# Lecture notes: a nanobody against a DUF982 domain-containing protein

Target, a DUF982 domain-containing protein from the Rhizobium/Agrobacterium group, numbered sequentially: MHPNEIPKPTEIEWQPVMVTFPDGRVHKICGPLEAFEVLSCEPEDKLYLNAKLCCRLAMERKMSADKARLAFIAATLERMLKVV

Baseline nanobody at the start, also numbered sequentially: QVQLQESGGGLVQPGGSLRLSCAASGLISDITITSWYRQAPGKERELVATTVSSGGLTQYADSVKGRFTISRDNAKNTVSLQMNSLKPEDTAVYYCNLFDFRGGTIDDYWGQGTQVTVSS

In silico complex, binder last:
């Protein structure tokens, strides 16, 4: 029996981002798919929705990975500033 | 819609300094990512400096770290690039970029560019 593994929809990676959320959790985010998934676990937030759209666009190769990474960083920084 | 106007380019000797400025007109959301890119003849456009929020995290290309400083003046709606210790390899057209993803749309605005030439 050959094990068949369906490839993930994206292999896009970016320079890792270390993110500490307000509850103390620390995530190492290596690409737009992982960023999308992490943001999906957070309470609904308009900035997070837009950052997730940027991550999706990067996975569709309609936005550079670098620009989506910057959007992800910006969204997480604004969230942390509002909590502090 | 946002329009960008770059200024401050010119001819300078190696080791000299220039300050680029980018004035934005039009409606801008609460958060923007502002960046400077450059493109030398025959090369791809490259990111030089970026800031990812209102005075938050700032990032530079390795080739310009310690020599270039990006800054913003929210009151004047401008972003600047202070370029010190200029080298001939810094010669390029420099472009201002505003990336606005907080509003109802994803908007990516570019200036027309300003020439920087470093030669003796």
């Amino acid at each position: 029996m050959h094990p068949n593994e369906i490839p993930k929809p994206t292999e896009i990676e970016w320079q890792p981002v270390m993110v500490t959320f307000p509850d103390g959790r620390v995530h190492k985010i290596c690409g737009p798919l992982e960023a999308f998934e992490v943001l999906s676990c957070e309470p609904e937030d308009k900035l997070y929705l837009n950052a997730k759209l940027c991550c999706r666009l990067a996975m569709e190769r309609k936005m550079s990975a670098d620009k989506a990474r910057l959007a992800f960083i910006a969204a997480t920084l604004e969230r942390m500033l509002k909590v502090v | 819609q946002v329009q960008l106007q770059e200024s401050g380019g010119g001819l300078v000797q190696p080791g000299g300094s220039l300050r680029l400025s980018c004035a934005a007109s039009g409606l801008i959301s609460d958060i923007t990512i502002t960046s400077w890119y450059r493109q030398a003849p025959g090369k791809e456009r490259e990111l030089v400096a970026t800031t990812v929020s209102s005075g938050g995290l700032t990032q530079y290309a390795d080739s310009v770290k310690g020599r270039f400083t990006i800054s913003r003046d929210n009151a004047k709606n401008t972003v600047s690039l202070q370029m010190n210790s200029l080298k001939p390899e810094d010669t390029a057209v420099y472009y201002c970029n505003l990336f606005d993803f907080r509003g109802g749309t994803i908007d990516d605005y570019w200036g027309q560019g300003t020439q920087v030439t470093v030669s003796s």

The structures here are modelled, and each change in binding is a computed estimate made from those modelled interfaces, not a measurement.

1. The first mutant carries F101Y/R102K, two neighboring edits in CDR3. The pair is predicted to be harmful, so the baseline stays as it is. In the baseline, the binder's F101 lies against the target's L47, N50, A51, A71 and A74, and its backbone hydrogen-bonds to N50. The binder's R102 rests on L47 and makes a backbone hydrogen bond to N50 as well. The mutant's interface is not modelled with confidence, so its new contacts cannot be read. One possible reason is that tyrosine brings a polar hydroxyl to a largely greasy patch. R102K keeps the positive charge, and its own share of the effect is unknown.

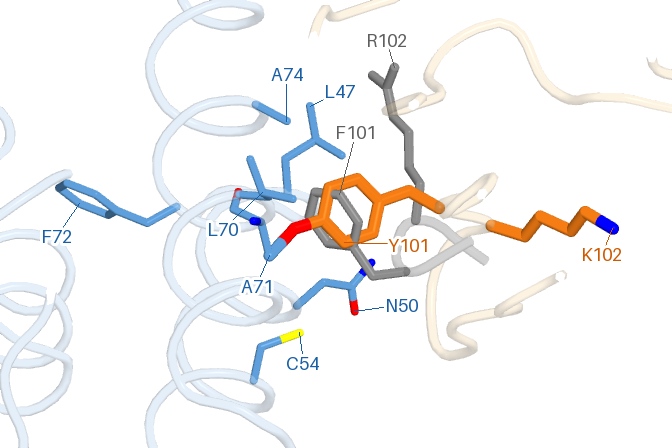
F101Y/R102K, with the old side chains in gray, the new ones in orange and the target's residues, including L47, N50, A71 and A74, in blue. These views use one predicted model apiece and draw its polar contacts as dashes; some don't hold up in repeat predictions, and the text doesn't count them.

2. The next mutant combines V52I in CDR2 with F99R/G103R in CDR3. Together these edits are expected to reduce affinity, and the baseline is kept. The binder's F99 sits against the target's C54, M63 and K67, G103 offers a backbone hydrogen bond to N50, and V52 only grazes A74. None of the replacements can be placed reliably. F99R puts a positive charge where the target already has one, K67, and repulsion between them may contribute. The three edits are not separated, so the blame cannot be divided.

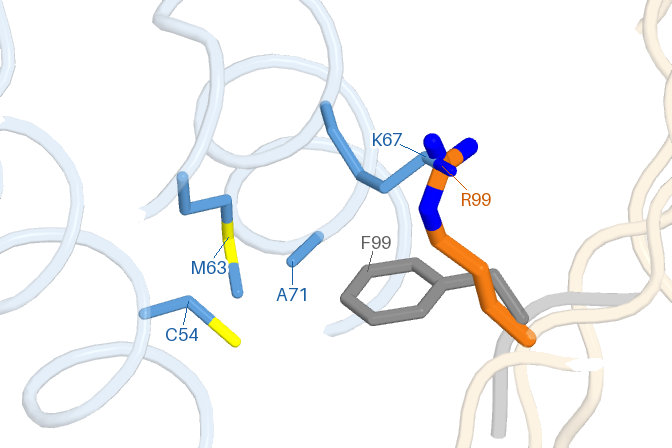
F99R, laid onto the earlier design's pose, near the target's C54, M63, K67 and A71.

3. F101W/D108E changes two CDR3 positions, one greasy and one acidic. The mutant is computed to be unfavorable compared with the baseline, which carries on unchanged. D108 of the binder forms a salt bridge with the target's K67, while F101 fills the patch around L47, N50, A51, A71 and A74. The model does not settle on an interface for the mutant. Glutamate keeps the negative charge of aspartate, so charge alone gives no reason for harm at 108. Tryptophan is larger than phenylalanine and may be too big for the space at 101.

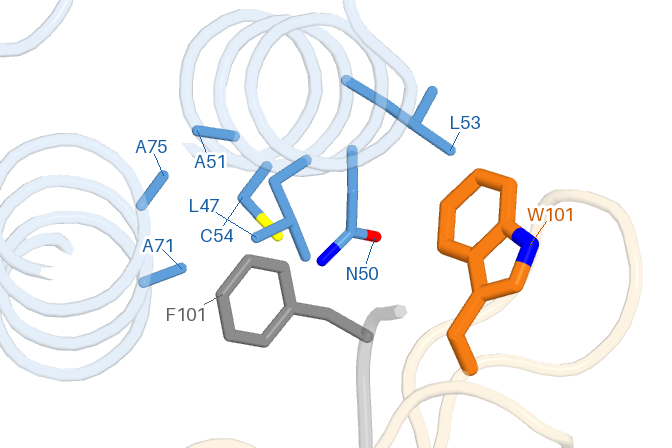
F101W beside the target's L47, N50, A51, L53, C54, A71 and A75.

4. R102W/I106T, again in CDR3, swaps a charged residue for a large aromatic one and a greasy residue for a small polar one. The prediction is harmful, and the baseline does not move. Before the edits, R102 touches the target's L47 and bonds through its backbone to N50, while I106 nestles against L53 and C54. Afterwards the placement is too uncertain to interpret. Threonine's hydroxyl is a plausible drawback beside L53, where isoleucine offers only hydrocarbon, but R102W changes at the same time and could matter as much.

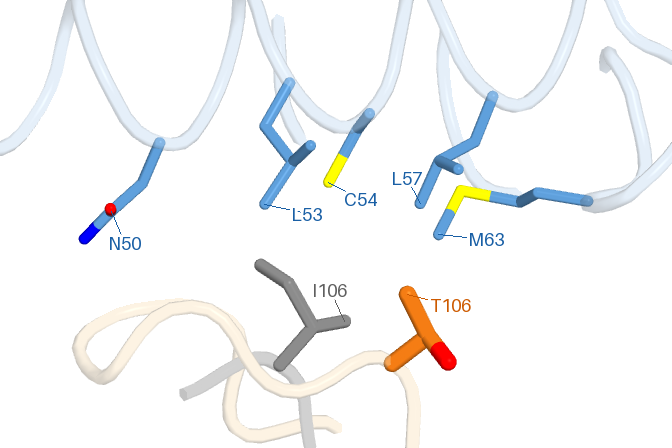
I106T near the target's N50, L53, C54, L57 and M63.

5. S54K/F101L pairs a CDR2 edit with a CDR3 edit. This mutant is predicted to be helpful, and it becomes the baseline. S54 had only a glancing contact with the target's E78; K54 lies against E78 and forms a salt bridge with it. L101 covers less of the target than F101 did, keeping L47 and A71 along with the backbone hydrogen bond to N50. Nearby, the binder's R102 gives up its backbone bond to N50 and pairs with E78 instead. Opposite charges meeting at E78 may explain some of the gain, though the contribution of F101L is not isolated.

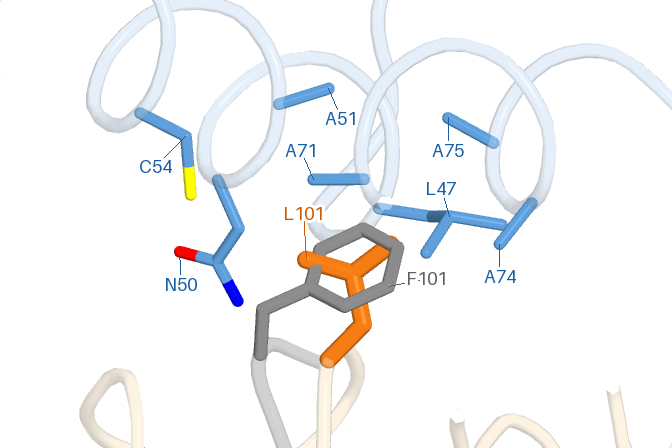
F101L with the target's L47, N50, A51, C54, A71, A74 and A75.

6. I31M/K54V/G56N edits CDR1 once and CDR2 twice. The combination is expected to reduce affinity by a large margin, and the baseline holds. In that baseline, the binder's I31 rests on the target's L47, K54 is paired with E78, and G56 has no lasting contact with the target. No dependable interface emerges for the mutant. Valine cannot form the salt bridge that lysine makes with E78, which may be part of the cost.

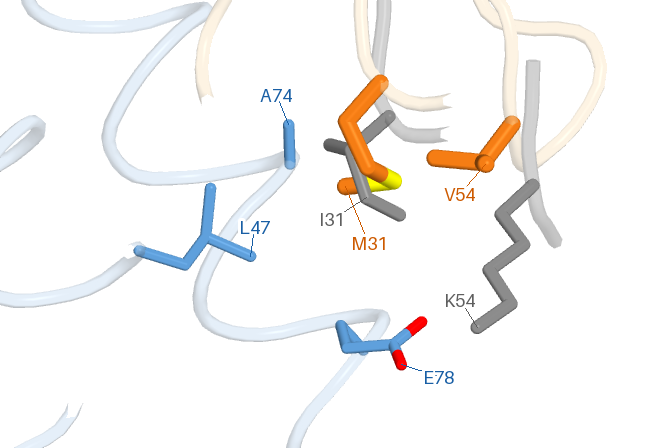
I31M and K54V near the target's L47, A74 and E78.

7. I31M/K54V repeats the previous mutant without the asparagine, leaving G56 in place. It is computed to be unfavorable, but less severely, and the baseline remains. The old contacts at risk are the same: I31 against the target's L47, and K54 with E78. The new ones again cannot be read. Comparing the two mutants suggests that G56N adds harm of its own in this setting, perhaps because a side chain is unwelcome where glycine has none. Which of I31M and K54V accounts for the remaining loss is not resolved.

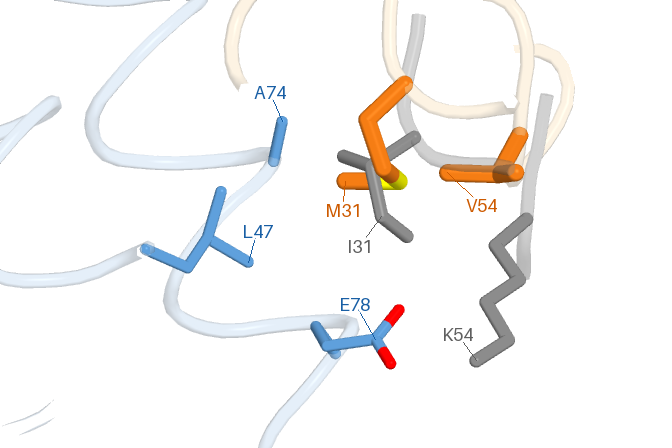
I31M/K54V near the target's L47, A74 and E78.

8. T50F/V52P/I106P introduces an aromatic residue and a proline in CDR2, and a second proline in CDR3. The mutant is predicted to be strongly harmful, so the baseline stays. The binder's T50 lies on the target's L70, V52 brushes A74 and L77, and I106 sits among N50, L53 and C54. The model finds no trustworthy arrangement once all three change. Proline restricts the backbone, and two of them may prevent the loops from keeping their shape, but the effect of T50F cannot be told apart.

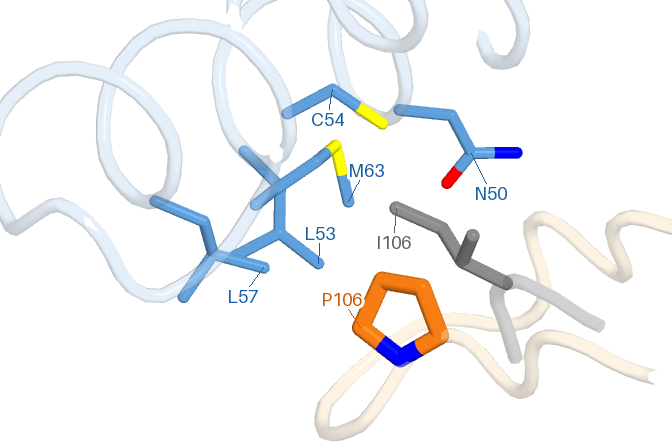
I106P near the target's N50, L53, C54, L57 and M63.

9. K54V/L57V/G104D makes two valines in CDR2 and an aspartate in CDR3. The set is expected to enhance affinity and is carried forward as the baseline. V54 gives up the salt bridge with the target's E78 and lies against L77. V57 touches L70, I73 and L77 only lightly, where L57 had rested firmly on I73. G104 had a backbone hydrogen bond to K46; D104 forms a salt bridge with that lysine. Elsewhere, the binder's Q59 now meets L70 and I106 reaches L57. The new charge pair at K46 may offset the one lost at E78, though no single edit can claim the result.

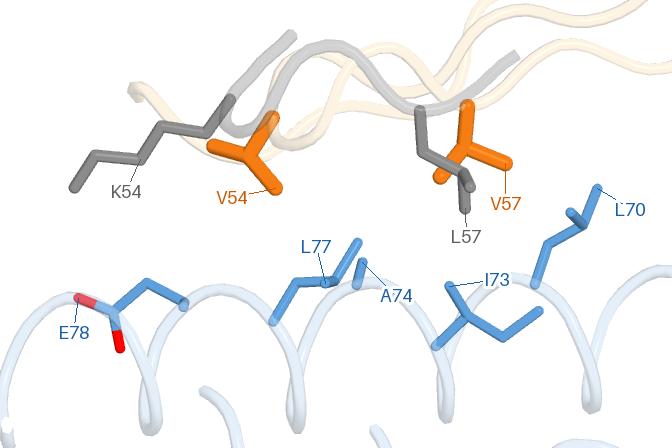
K54V/L57V beside the target's L70, I73, A74, L77 and E78.

10. L101Q/D108W puts a polar side chain and a large aromatic one into CDR3. The mutant is predicted to be roughly neutral, and the baseline is retained. L101 had rested on the target's L47, N50 and A71, with a backbone bond to N50, while D108 was paired with K67. In the mutant the binder sits differently: the side chain of Q101 hydrogen-bonds to the backbone of D66 and to R69, and W108 covers L77 and M80. New polar and greasy contacts may roughly repay those lost.

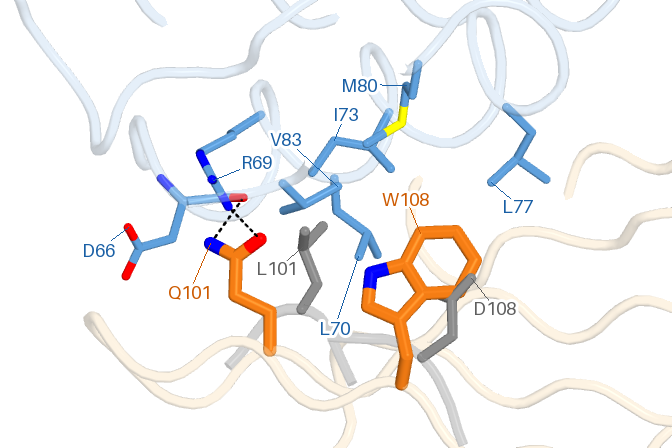
L101Q/D108W, with the old binder laid onto the new pose, near the target's D66, R69, L70, I73, L77, M80 and V83.

11. I33N/F99P changes one residue in CDR1 and one in CDR3. Affinity is expected to stay about level, and the baseline is not replaced. The binder's I33 had lain on the target's L70 and A71, and F99 on C54 and K67. With a changed pose, N33 meets L49 and P99 meets L53. Both new residues still find a leucine to rest on, which may be why little is lost overall.

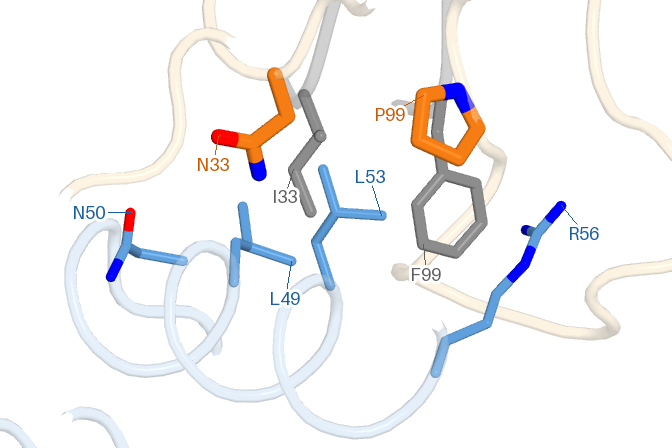
I33N/F99P, with the old binder laid onto the new pose, near the target's L49, N50, L53 and R56.

12. G55S/F99G/I106D edits CDR2 once and CDR3 twice. It is computed to be highly unfavorable, and the baseline survives. G55 of the binder only skims the target's L77, F99 sits on C54 and K67, and I106 is lodged against N50, L53 and L57. The mutant's own contacts are too poorly defined to describe. A negative charge at 106 would face two leucines that cannot pair with it, a likely problem, although F99G also strips away a whole side chain.

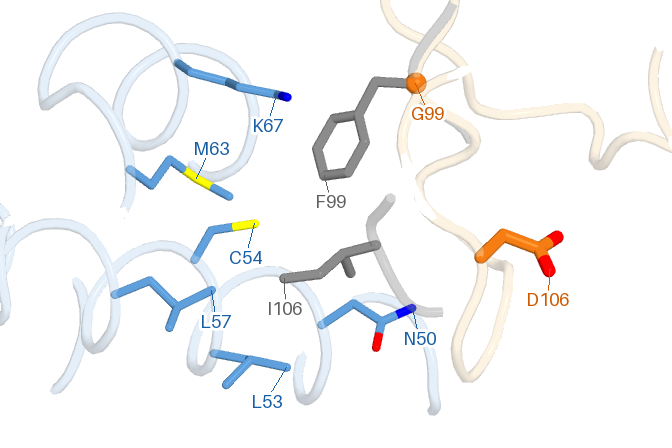
I106D and F99G, laid onto the earlier design's pose, near the target's N50, L53, C54, L57, M63 and K67.

13. I31M stands alone, a single CDR1 edit. It is predicted to be helpful and becomes the baseline. I31 had touched the target's L47 and E78; M31 reaches L47, N50 and A71. The pose shifts, so other contacts change too. The binder's Y37 gains a hydrogen bond to K67, V52 gains L70, and the backbone of G55 bonds to E78. In exchange, I33 leaves L70, F99 leaves C54 and L101 leaves L47. Methionine's long, flexible, greasy side chain may suit this patch. The same edit was part of two harmful mutants, but in an earlier background and alongside K54V.

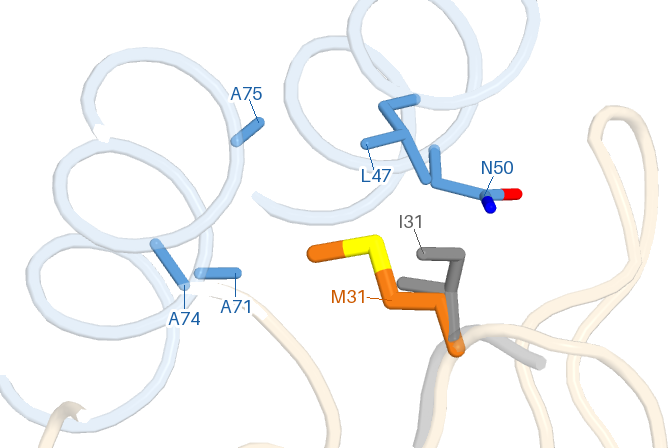
I31M, with the old binder laid onto the new pose, near the target's L47, N50, A71, A74 and A75.

14. G103Q/T105F enlarges two CDR3 positions. The mutant is expected to reduce affinity greatly, and the baseline stands. G103 supplies a backbone hydrogen bond to the target's N50, and T105 makes slight contact with L53. Neither replacement is positioned with any certainty. Both new side chains are much larger than the old ones, and crowding is a reasonable suspicion, but the two edits are not tested apart.

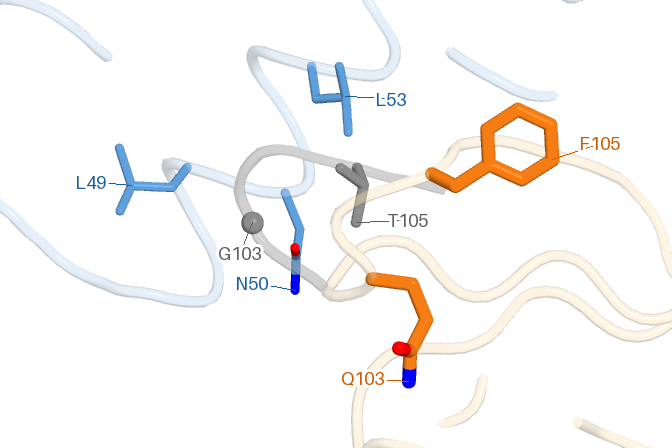
G103Q/T105F, laid onto the earlier design's pose, near the target's L49, N50 and L53.

15. G55R/N97A/I106R spans CDR2 and CDR3. The prediction is severely harmful, leaving the baseline in place. The binder's G55 bonds through its backbone to the target's E78, N97 hydrogen-bonds to K67, and I106 rests on L57. What replaces these contacts is unclear. Alanine cannot make a side-chain hydrogen bond like asparagine's, and that loss at K67 may contribute, but the two arginines arrive in the same mutant.

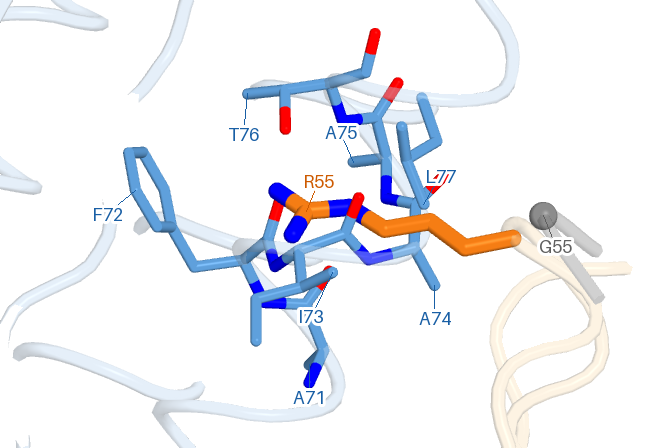
G55R, laid onto the earlier design's pose, near the target's A71, F72, I73, A74, A75, T76 and L77.

16. F99L/L101Q alters two greasy CDR3 positions. It is computed to be neither clearly favorable nor clearly unfavorable, and the baseline is unchanged. F99 had covered the target's M63 and K67, and L101 had sat against N50 and C54. In a different pose, L99 has only light contact with I73, L77 and M80. The side chain of Q101 hydrogen-bonds to the backbone of D66 and to R69, and also lies on L70. Glutamine's polar contacts may make up for the greasy ones given up.

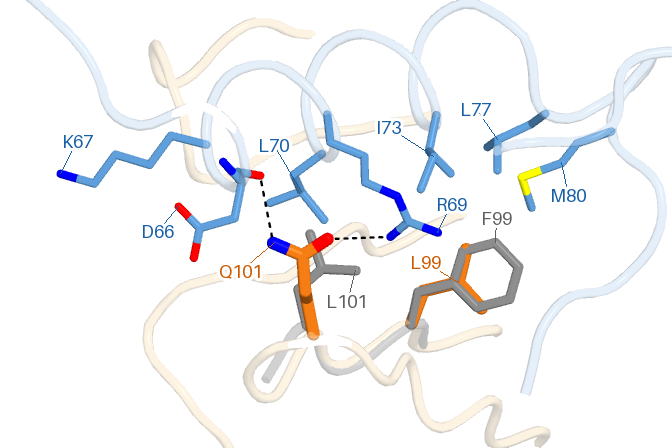
L101Q/F99L, with the old binder laid onto the new pose, near the target's D66, K67, R69, L70, I73, L77 and M80.

17. F99N/I106V trims two CDR3 side chains. The mutant is expected to enhance affinity, and it takes over as the baseline. F99 had rested on the target's M63 and K67; N99 instead hydrogen-bonds to K67. I106 had touched L57, whereas V106 meets L53, L57 and M63. The binder's I33 also comes to lie against K67. A polar, uncharged partner for K67 and a compact greasy one for the leucines both make chemical sense, but the gain belongs to the pair.

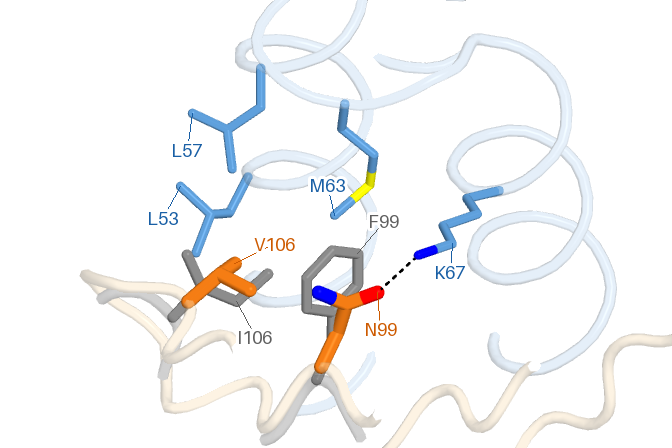
I106V/F99N near the target's L53, L57, M63 and K67.

18. Q59D is a single edit at the end of CDR2, replacing an amide with an acid. It is predicted to be harmless, with no real gain, so the baseline is kept. Q59 lies against the target's L70, and D59 does the same. The unchanged contact fits the flat result.

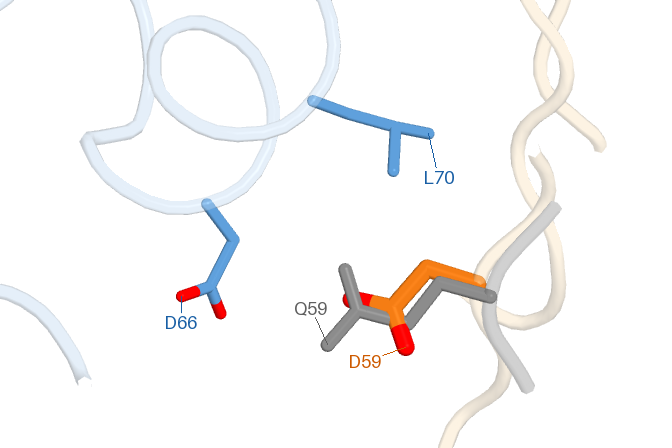
Q59D near the target's D66 and L70.

The best design overall is the mutant with F99N/I106V, predicted to bind far better than the starting nanobody: QVQLQESGGGLVQPGGSLRLSCAASGLISDMTITSWYRQAPGKERELVATTVSVGGVTQYADSVKGRFTISRDNAKNTVSLQMNSLKPEDTAVYYCNLNDLRGDTVDDYWGQGTQVTVSS

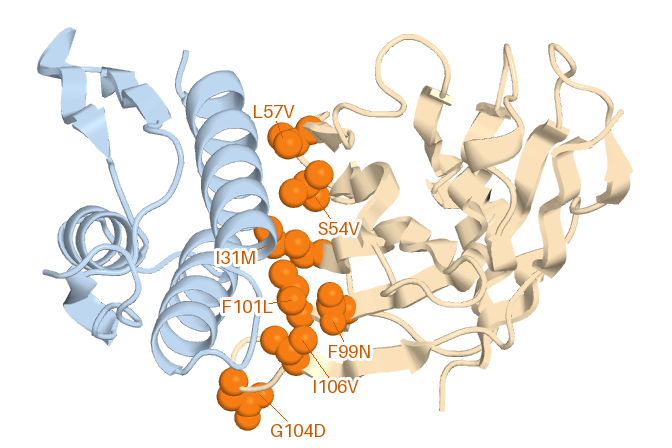
The whole final complex, with the target in pale blue, the binder in pale orange and the side chains that differ from the start as orange spheres.

What does this target want from a binder? The predictions favor a mostly greasy surface with a few well-placed polar contacts. In CDR1, methionine at 31 suits the target's L47, N50 and A71, and it is the one gain traced to a single edit. D30 pairs with K46 in the final model, so an acid near that lysine looks worthwhile. In CDR2, T50, V52, V54, V57 and Q59 line up along L70, I73, A74 and E78, where modest side chains serve well. Lysine at 54 can pair with E78, yet valine is also accepted in the right company.

In CDR3, position 106 asks for a compact, greasy side chain against L53, L57 and M63. Valine appears in a winning pair, while every mutant with threonine, proline, aspartate or arginine there is predicted to be worse. Position 101 seems to prefer leucine to a larger aromatic, and glutamine is tolerated only with a changed pose. Near K67, asparagine at 97 and 99 offers hydrogen bonds; arginine at 99 is best avoided. Glycine at 103, whose backbone bonds to N50, is better left alone, and so probably are the glycines at 55 and 56. Most of these lessons come from edits made together, so they are guides to the next design rather than settled rules.